# Designing a minibinder against a DUF2577 protein

The target is a DUF2577 domain-containing protein from Bacillaceae.

Target sequence: MALSDKIKKHSLKAGEIENPVRIFDADVVSTNPVSIRLMNNNKLILSEESFIIPKSLTDYTVQVQTPRGIETHTVLNALRIGDNLKVAAIQGGGFYYVLDRVSN

Starting binder: SELERVIRSLGFDDETTSEMLDFFARLYRRARRRGILRSERKIRRLFLRMIKELLKESEDDDPKEDFHVFKVMVPIYREFMRILRRYLRRNS

In silico complex, binder last:
């Protein structure tokens, strides 16, 4: 069992109630590298040392079962300038996790 | 160690505690090898990359559960950095 799975198991315990998570709106202001702006506030622009982008919000490969066998396809889902996001803030500031893109 | 006490205070068993200590030992060794021990910004980026590697090892691709791993590891990282800053100051 991987370390991440052991930590995830721990997350199912009652201790979660004492550490509330703050959710913020953000938008992508640049890519390569990615930067994001919190709450449409130009004084709150974060760079890559402040947040994690999940794999699903990148260009990633999948294997697809077809009649001729397994094919590798690329899902083009990387963040674009102007994308609207929900981000989670870790208590104490300075660390954010990009949750997902939201529709306009 | 100081870091071990923090990890145990979160309720983790011996095996998980050891694996977490190994994670931060690797962070230290990688940062030292790269010559970045005095750059908190570069250590933070390395930490986040190592978290991404850790999350890739999971069978489950659930963003909520992945976020919880991040939520757990950040406070431990902050304590790791406090210990590292103290060590570097005393050995300067």
């Amino acid at each position: 069992m991987a370390l991440s799975d052991k930590i995830k198991k721990h997350s199912l315990k009652a201790g979660e109630i004492e550490n509330p998570v703050r959710i913020f709106d953000a938008d992508v202001v640049s890519t390569n590298p990615v930067s994001i702006r919190l709450m449409n506030n130009n004084k709150l622009i974060l760079s890559e040392e402040s947040f994690i982008i999940p794999k699903s919000l990148t260009d990633y490969t999948v294997q697809v079962q077809t009649p001729r066998g397994i094919e590798t396809h690329t899902v083009l889902n990387a963040l674009r300038i102007g994308d609207n996001l929900k981000v989670a803030a870790i208590q104490g500031g300075g660390f954010y996790y990009v949750l997902d893109r939201v529709s306009n | 160690s100081e870091l071990e006490r923090v990890i145990r205070s979160l309720g983790f068993d011996d095996e998980t505690t050891s694996e977490m200590l190994d994670f931060f030992a690797r962070l230290y060794r990688r940062a030292r090898r790269r010559g970045i021990l005095r750059s908190e910004r570069k250590i933070r980026r390395l930490f986040l990359r190592m978290i991404k590697e850790l999350l890739k090892e999971s069978e489950d691709d659930d963003p909520k559960e992945d976020f919880h791993v991040f939520k757990v590891m950040v406070p431990i990282y902050r304590e790791f950095m406090r210990i590292l800053r103290r060590y570097l100051r005393r050995n300067s």

Every structure and outcome here is computed, and none has been measured.

## The loop beside target Lys8

The first variant changes the binder by Ser58Asp, Asp60Ser and Glu65Pro, and it comes out behind in the prediction. All three original residues touch target Lys8, and Ser58 also hydrogen-bonds to target Asp5. None of the replacements holds a steady contact, so the loop has probably lost its anchorage. The starting design remains the incumbent.

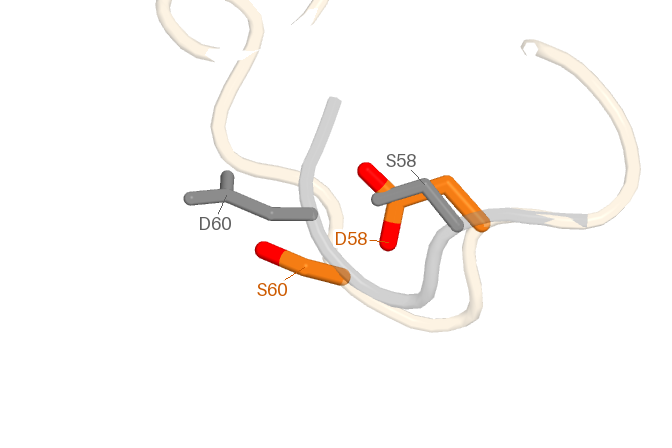
Ser58Asp and Asp60Ser, with old side chains gray and new ones orange; target residues, blue in close-ups, are too distant to appear here. Here and below, any dashes link polar atoms that lie close in one sampled model; a bond that most other predictions lack is treated as absent in the text.

## The patch around target Phe95

Val6Phe with Phe70Leu is predicted to be harmless, though no gain, and is not kept. Binder position 6 has no steady contact either way. Leu70 still rests against target Ile52, Ile90 and Tyr97 but gives up Phe95 and Tyr96, suggesting that a smaller hydrophobic side chain can serve here.

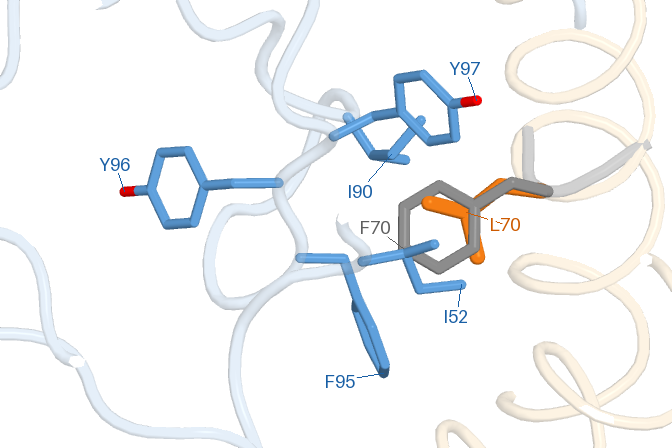
Phe70Leu among target Ile52, Ile90, Phe95, Tyr96 and Tyr97.

Together, Leu54Thr, Val69Trp and Arg78Asn are expected to hurt. Thr54 loses target Leu3 and only grazes Ser4, while Trp69 trades target Lys8 for Ser4. The short Asn78 lacks arginine's hydrogen bonds to the backbone of target Gln91 and Gly93. Any of these could contribute.

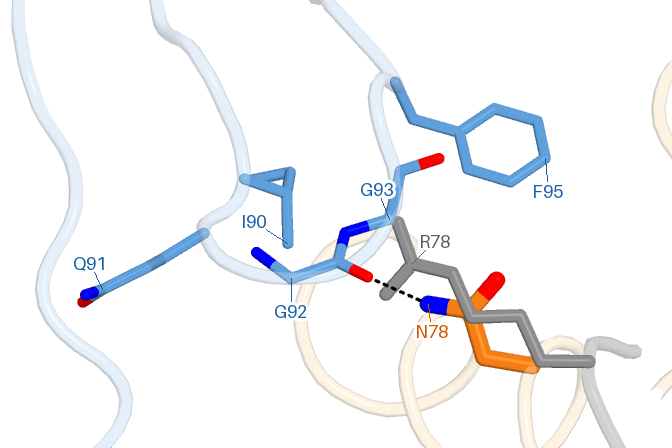
Arg78Asn beside target Gln91, Gly93 and Phe95.

The variant carrying Leu54Glu, Ser58Arg and Arg78Leu comes out about level, so the incumbent stays. Glu54 keeps a backbone hydrogen bond to target Ser4 but loses leucine's packing, and Arg58 brings a like charge near target Lys8. Leu78 exchanges hydrogen bonds for packing against target Gln91 and Phe95, which may offset those costs.

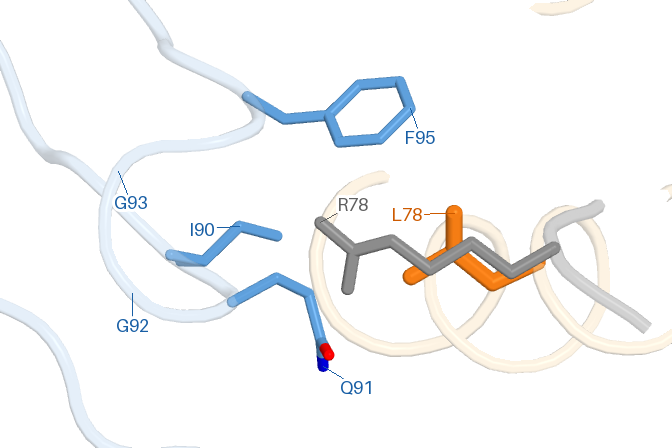
Arg78Leu beside target Gln91, Gly93 and Phe95.

Pairing Arg44Ala with Leu54Glu is predicted to be harmful. Ala44 still touches target Phe95 but loses the hydrogen bond to the backbone of target Glu49. Glu54 has no lasting contact, and the binder shifts position. Since the previous variant tolerates Glu54, suspicion falls on Ala44, although neither change is tested alone.

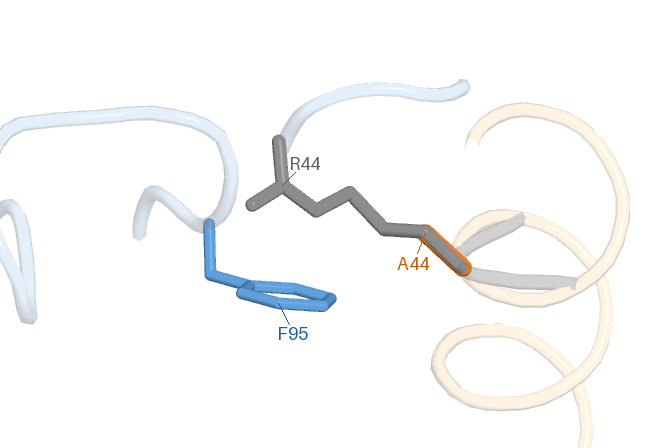
Arg44Ala beside target Phe95.

With Phe70Arg and Arg78Val, the design falls far behind in the prediction. The binder cannot be placed reliably, leaving no new contacts to inspect. A likely cause is the cost of burying arginine's charge among target Ile52, Ile90 and Tyr97, where leucine is tolerated.

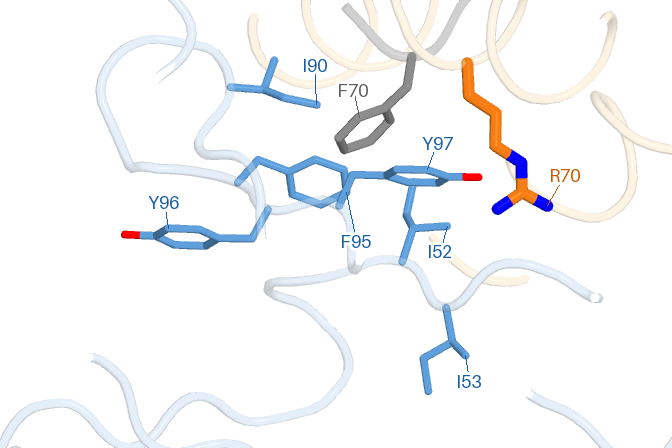
Phe70Arg among target Ile52, Ile90, Phe95 and Tyr97.

## The edges of the interface

Phe67Val and Lys71Arg are expected to help, and this variant becomes the incumbent. Lys71 touches only target Ile90, whereas Arg71 also meets target Val21 and hydrogen-bonds to the backbone of target Ile17 and Asn19. Its guanidinium group offers several donors, a good match for backbone carbonyls. The smaller Val67 keeps target Ala88 and Tyr97, and may make room for binder Asp66, which now bonds to that tyrosine. The credit belongs to the pair.

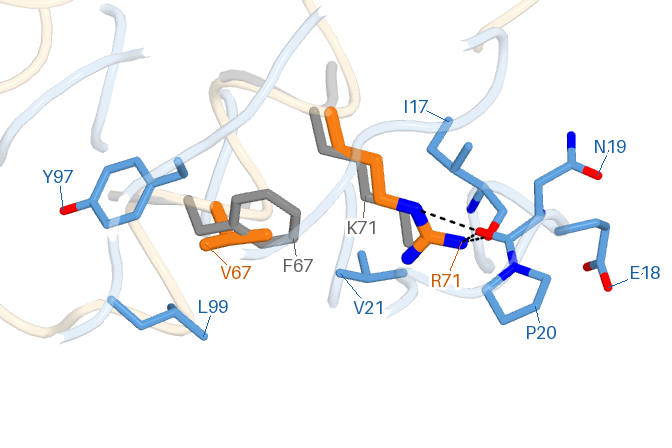
Phe67Val and Lys71Arg near target Ile17, Asn19, Val21 and Tyr97.

Adding Ser58Asn and Pro75Ile puts the design ahead in the prediction, and both are carried forward. Asn58 keeps a hydrogen bond to target Asp5 and lies against Lys8. Ile75 reaches target Gln91, where proline has no steady contact. Removing a proline from within a helix may also stabilize the binder.

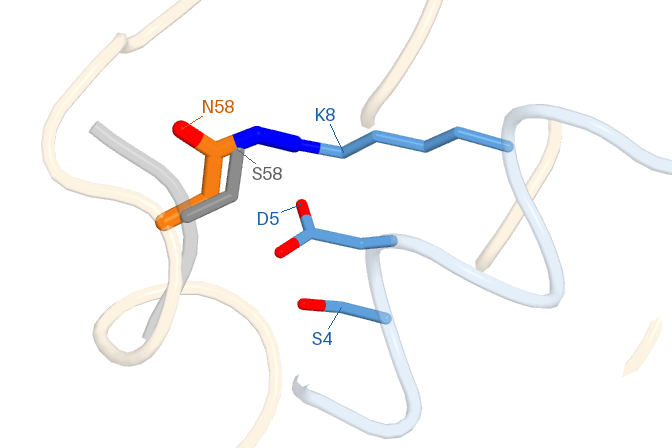
Ser58Asn near target Ser4, Asp5 and Lys8.

The combination of Ser9Tyr, Thr16Trp and Arg45Asn is predicted to be harmful. Trp16 spreads over target Met1, Ala2, Leu3 and Lys6, Tyr9 finds no partner, and Asn45 stays against target Glu49. Meanwhile, salt bridges from binder Glu19 to target Lys6 and from binder Arg41 to target Glu49 disappear. The added packing may not repay that loss.

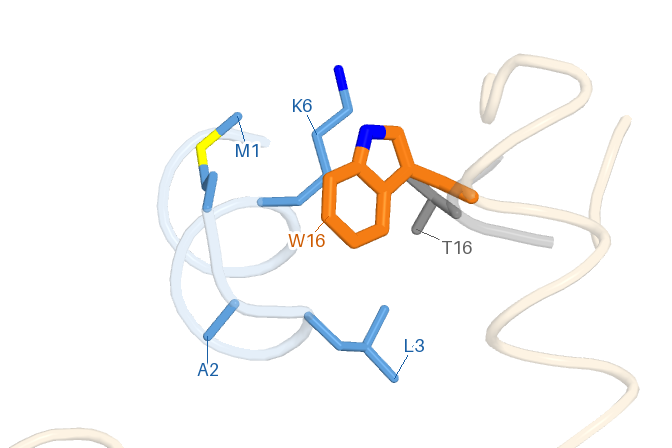
Thr16Trp near target Met1, Ala2, Leu3 and Lys6.

## The binder's third and fourth helices

Leu48Ile, Asp60Asn and Arg78Gln are together predicted to be helpful, and all join the incumbent. Ile48 touches less of the target than leucine, keeping target Ser50 and Phe95, but binder Lys52 gains a hydrogen bond to the backbone of target Phe51 and binder Leu55 meets target Ile52. Gln78 hydrogen-bonds to target Gln91, while Asn60 makes no steady contact. The third helix may sit better, though no single change can claim the gain.

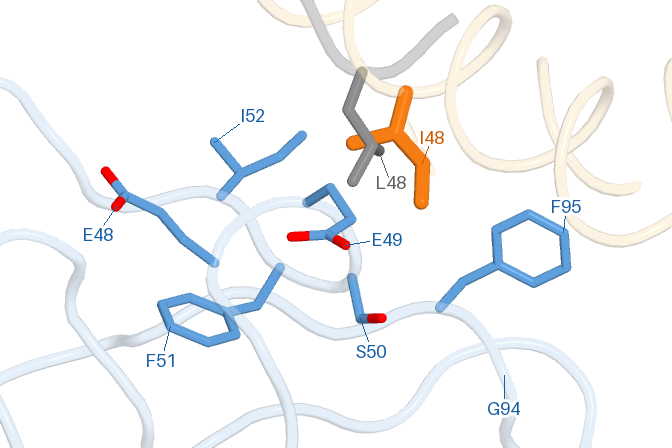
Leu48Ile near target Ser50, Phe51, Ile52 and Phe95.

A variant with Leu54Ile and Met73Tyr comes out behind in the prediction. Leu54 rests on target Leu3 and Ser4, and isoleucine, branched nearer the backbone, holds neither. Tyr73 touches target Ile7 as methionine does, but binder Glu19 loses its salt bridge to target Lys6. The new shapes plausibly disturb the fit along this target helix.

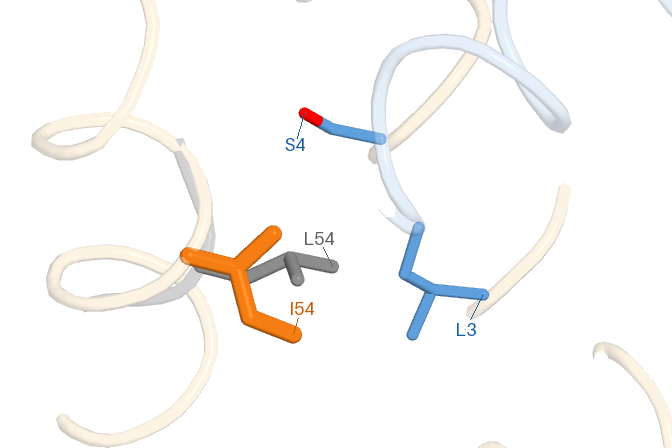
Leu54Ile beside target Leu3 and Ser4.

Phe70Asp with Ile75Val is expected to hurt badly, and no trustworthy model of the complex emerges. Valine merely trims the side chain facing target Gln91, whereas aspartate puts a charge into the hydrophobic patch. Variants with either charge at binder position 70 fare very poorly, which points to a need for a nonpolar residue.

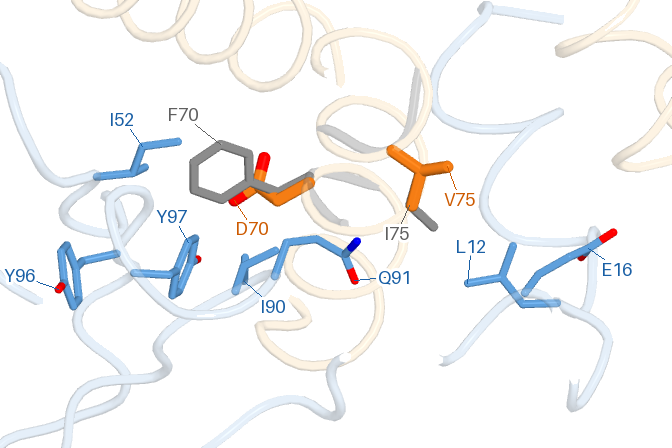
Phe70Asp and Ile75Val with target Ile52, Ile90, Gln91 and Tyr97.

Introducing Arg71Gln and Ile75Gln leaves the design behind in the prediction. Gln71 retains only target Ile90, losing Ile17, Val21 and the backbone bond to Asn19. Gln75 lets go of target Gln91. This supports the idea that the arginine, the isoleucine or both make useful contacts.

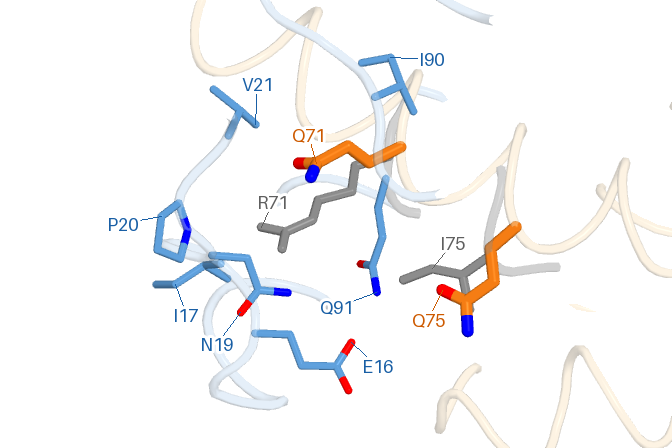
Arg71Gln and Ile75Gln near target Ile17, Asn19, Val21, Ile90 and Gln91.

Ile48His, Asn58Gln and Pro63Tyr are predicted to be very harmful. His48 bonds to the backbone of target Glu49 but leaves Phe95, and binder Lys52 and Leu55 lose their hold on target Phe51 and Ile52. Gln58 bonds to target Ser4, and Tyr63 meets target Leu99. A polar ring may suit position 48 poorly, but the contacts do not explain so large a drop.

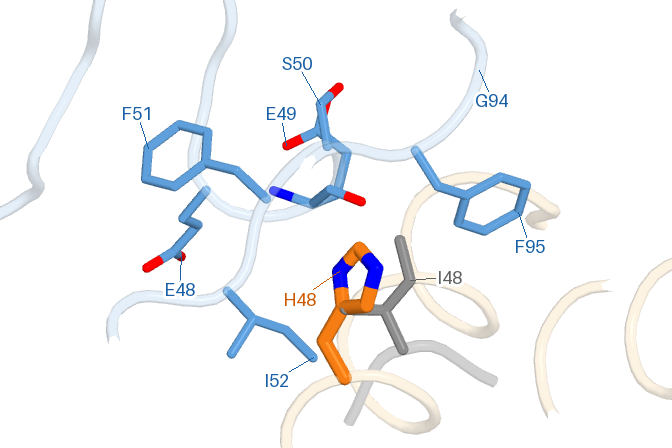
Ile48His near target Glu49, Ser50, Phe51, Ile52 and Phe95.

Arg44Trp plus Ile48Phe comes out far behind in the prediction, with no dependable placement of the binder. Both incumbent residues lean on target Phe95. Two large rings a helical turn apart probably crowd this spot, so hydrophobicity alone seems insufficient.

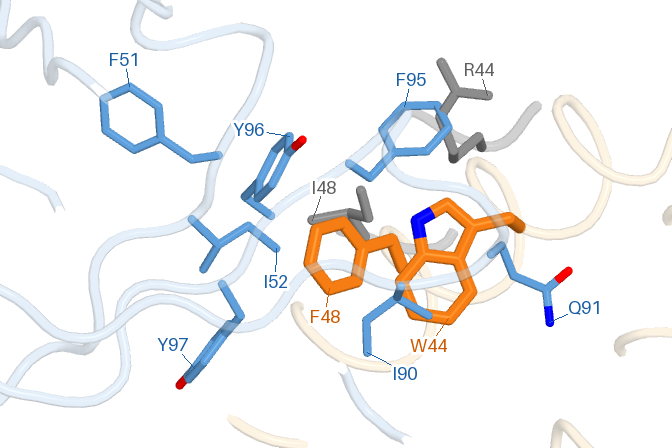
Arg44Trp and Ile48Phe with target Phe51, Ile52 and Phe95.

The changes Ile48Arg, Val74Asn and Ile75Thr are expected to hurt greatly, and the binder's position is again uncertain. In the incumbent, Ile48 and Val74 both touch target Phe95, while Val74 and Ile75 touch target Gln91. Charged and polar replacements presumably spoil this nonpolar face.

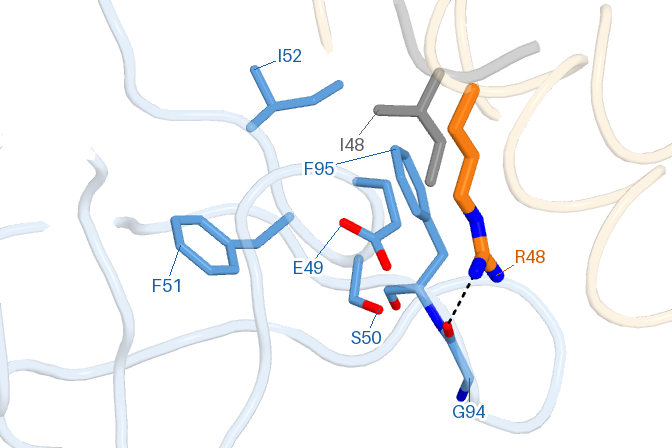
Ile48Arg with target Ser50, Ile52 and Phe95.

## The whole interface

The best design carries Leu48Ile, Ser58Asn, Asp60Asn, Phe67Val, Lys71Arg, Pro75Ile and Arg78Gln. It comes out far ahead of the start in the prediction, with a confidently modelled interface.

Final binder: SELERVIRSLGFDDETTSEMLDFFARLYRRARRRGILRSERKIRRLFIRMIKELLKENENDDPKEDVHVFRVMVIIYQEFMRILRRYLRRNS

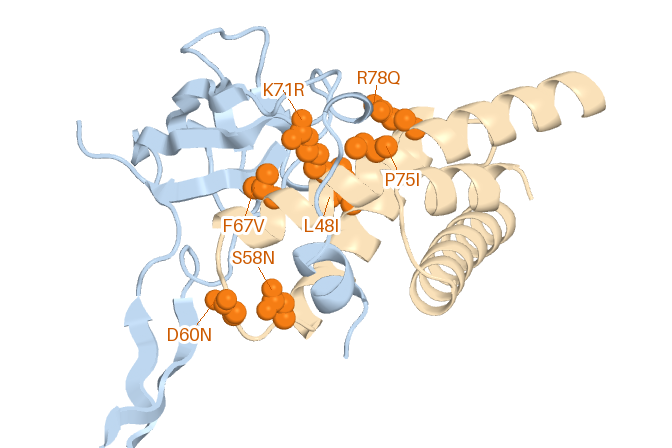
The final complex, with the target pale blue, the binder pale orange and the changed side chains as orange spheres.

The predictions favor a nonpolar binder face over target Ile52, Ile90, Phe95 and Tyr97: phenylalanine or leucine at 70, a medium aliphatic residue at 48, and valine at 67 and 74. Around it they favor binder Arg71 reaching the backbone of target Asn19, Arg44 against target Phe95, and Ile75 and Gln78 against target Gln91, though position 78 appears tolerant. Along the target's first helix, the preferred design keeps Leu54 on target Leu3 and Ser4, Glu19 paired with target Lys6, and Asn58 and Glu65 beside target Lys8.

Because the changes come in groups, these preferences are inferences. The predictions argue most strongly against charge at binder position 70, rings or charge at 48, and polar substitutions across the nonpolar face.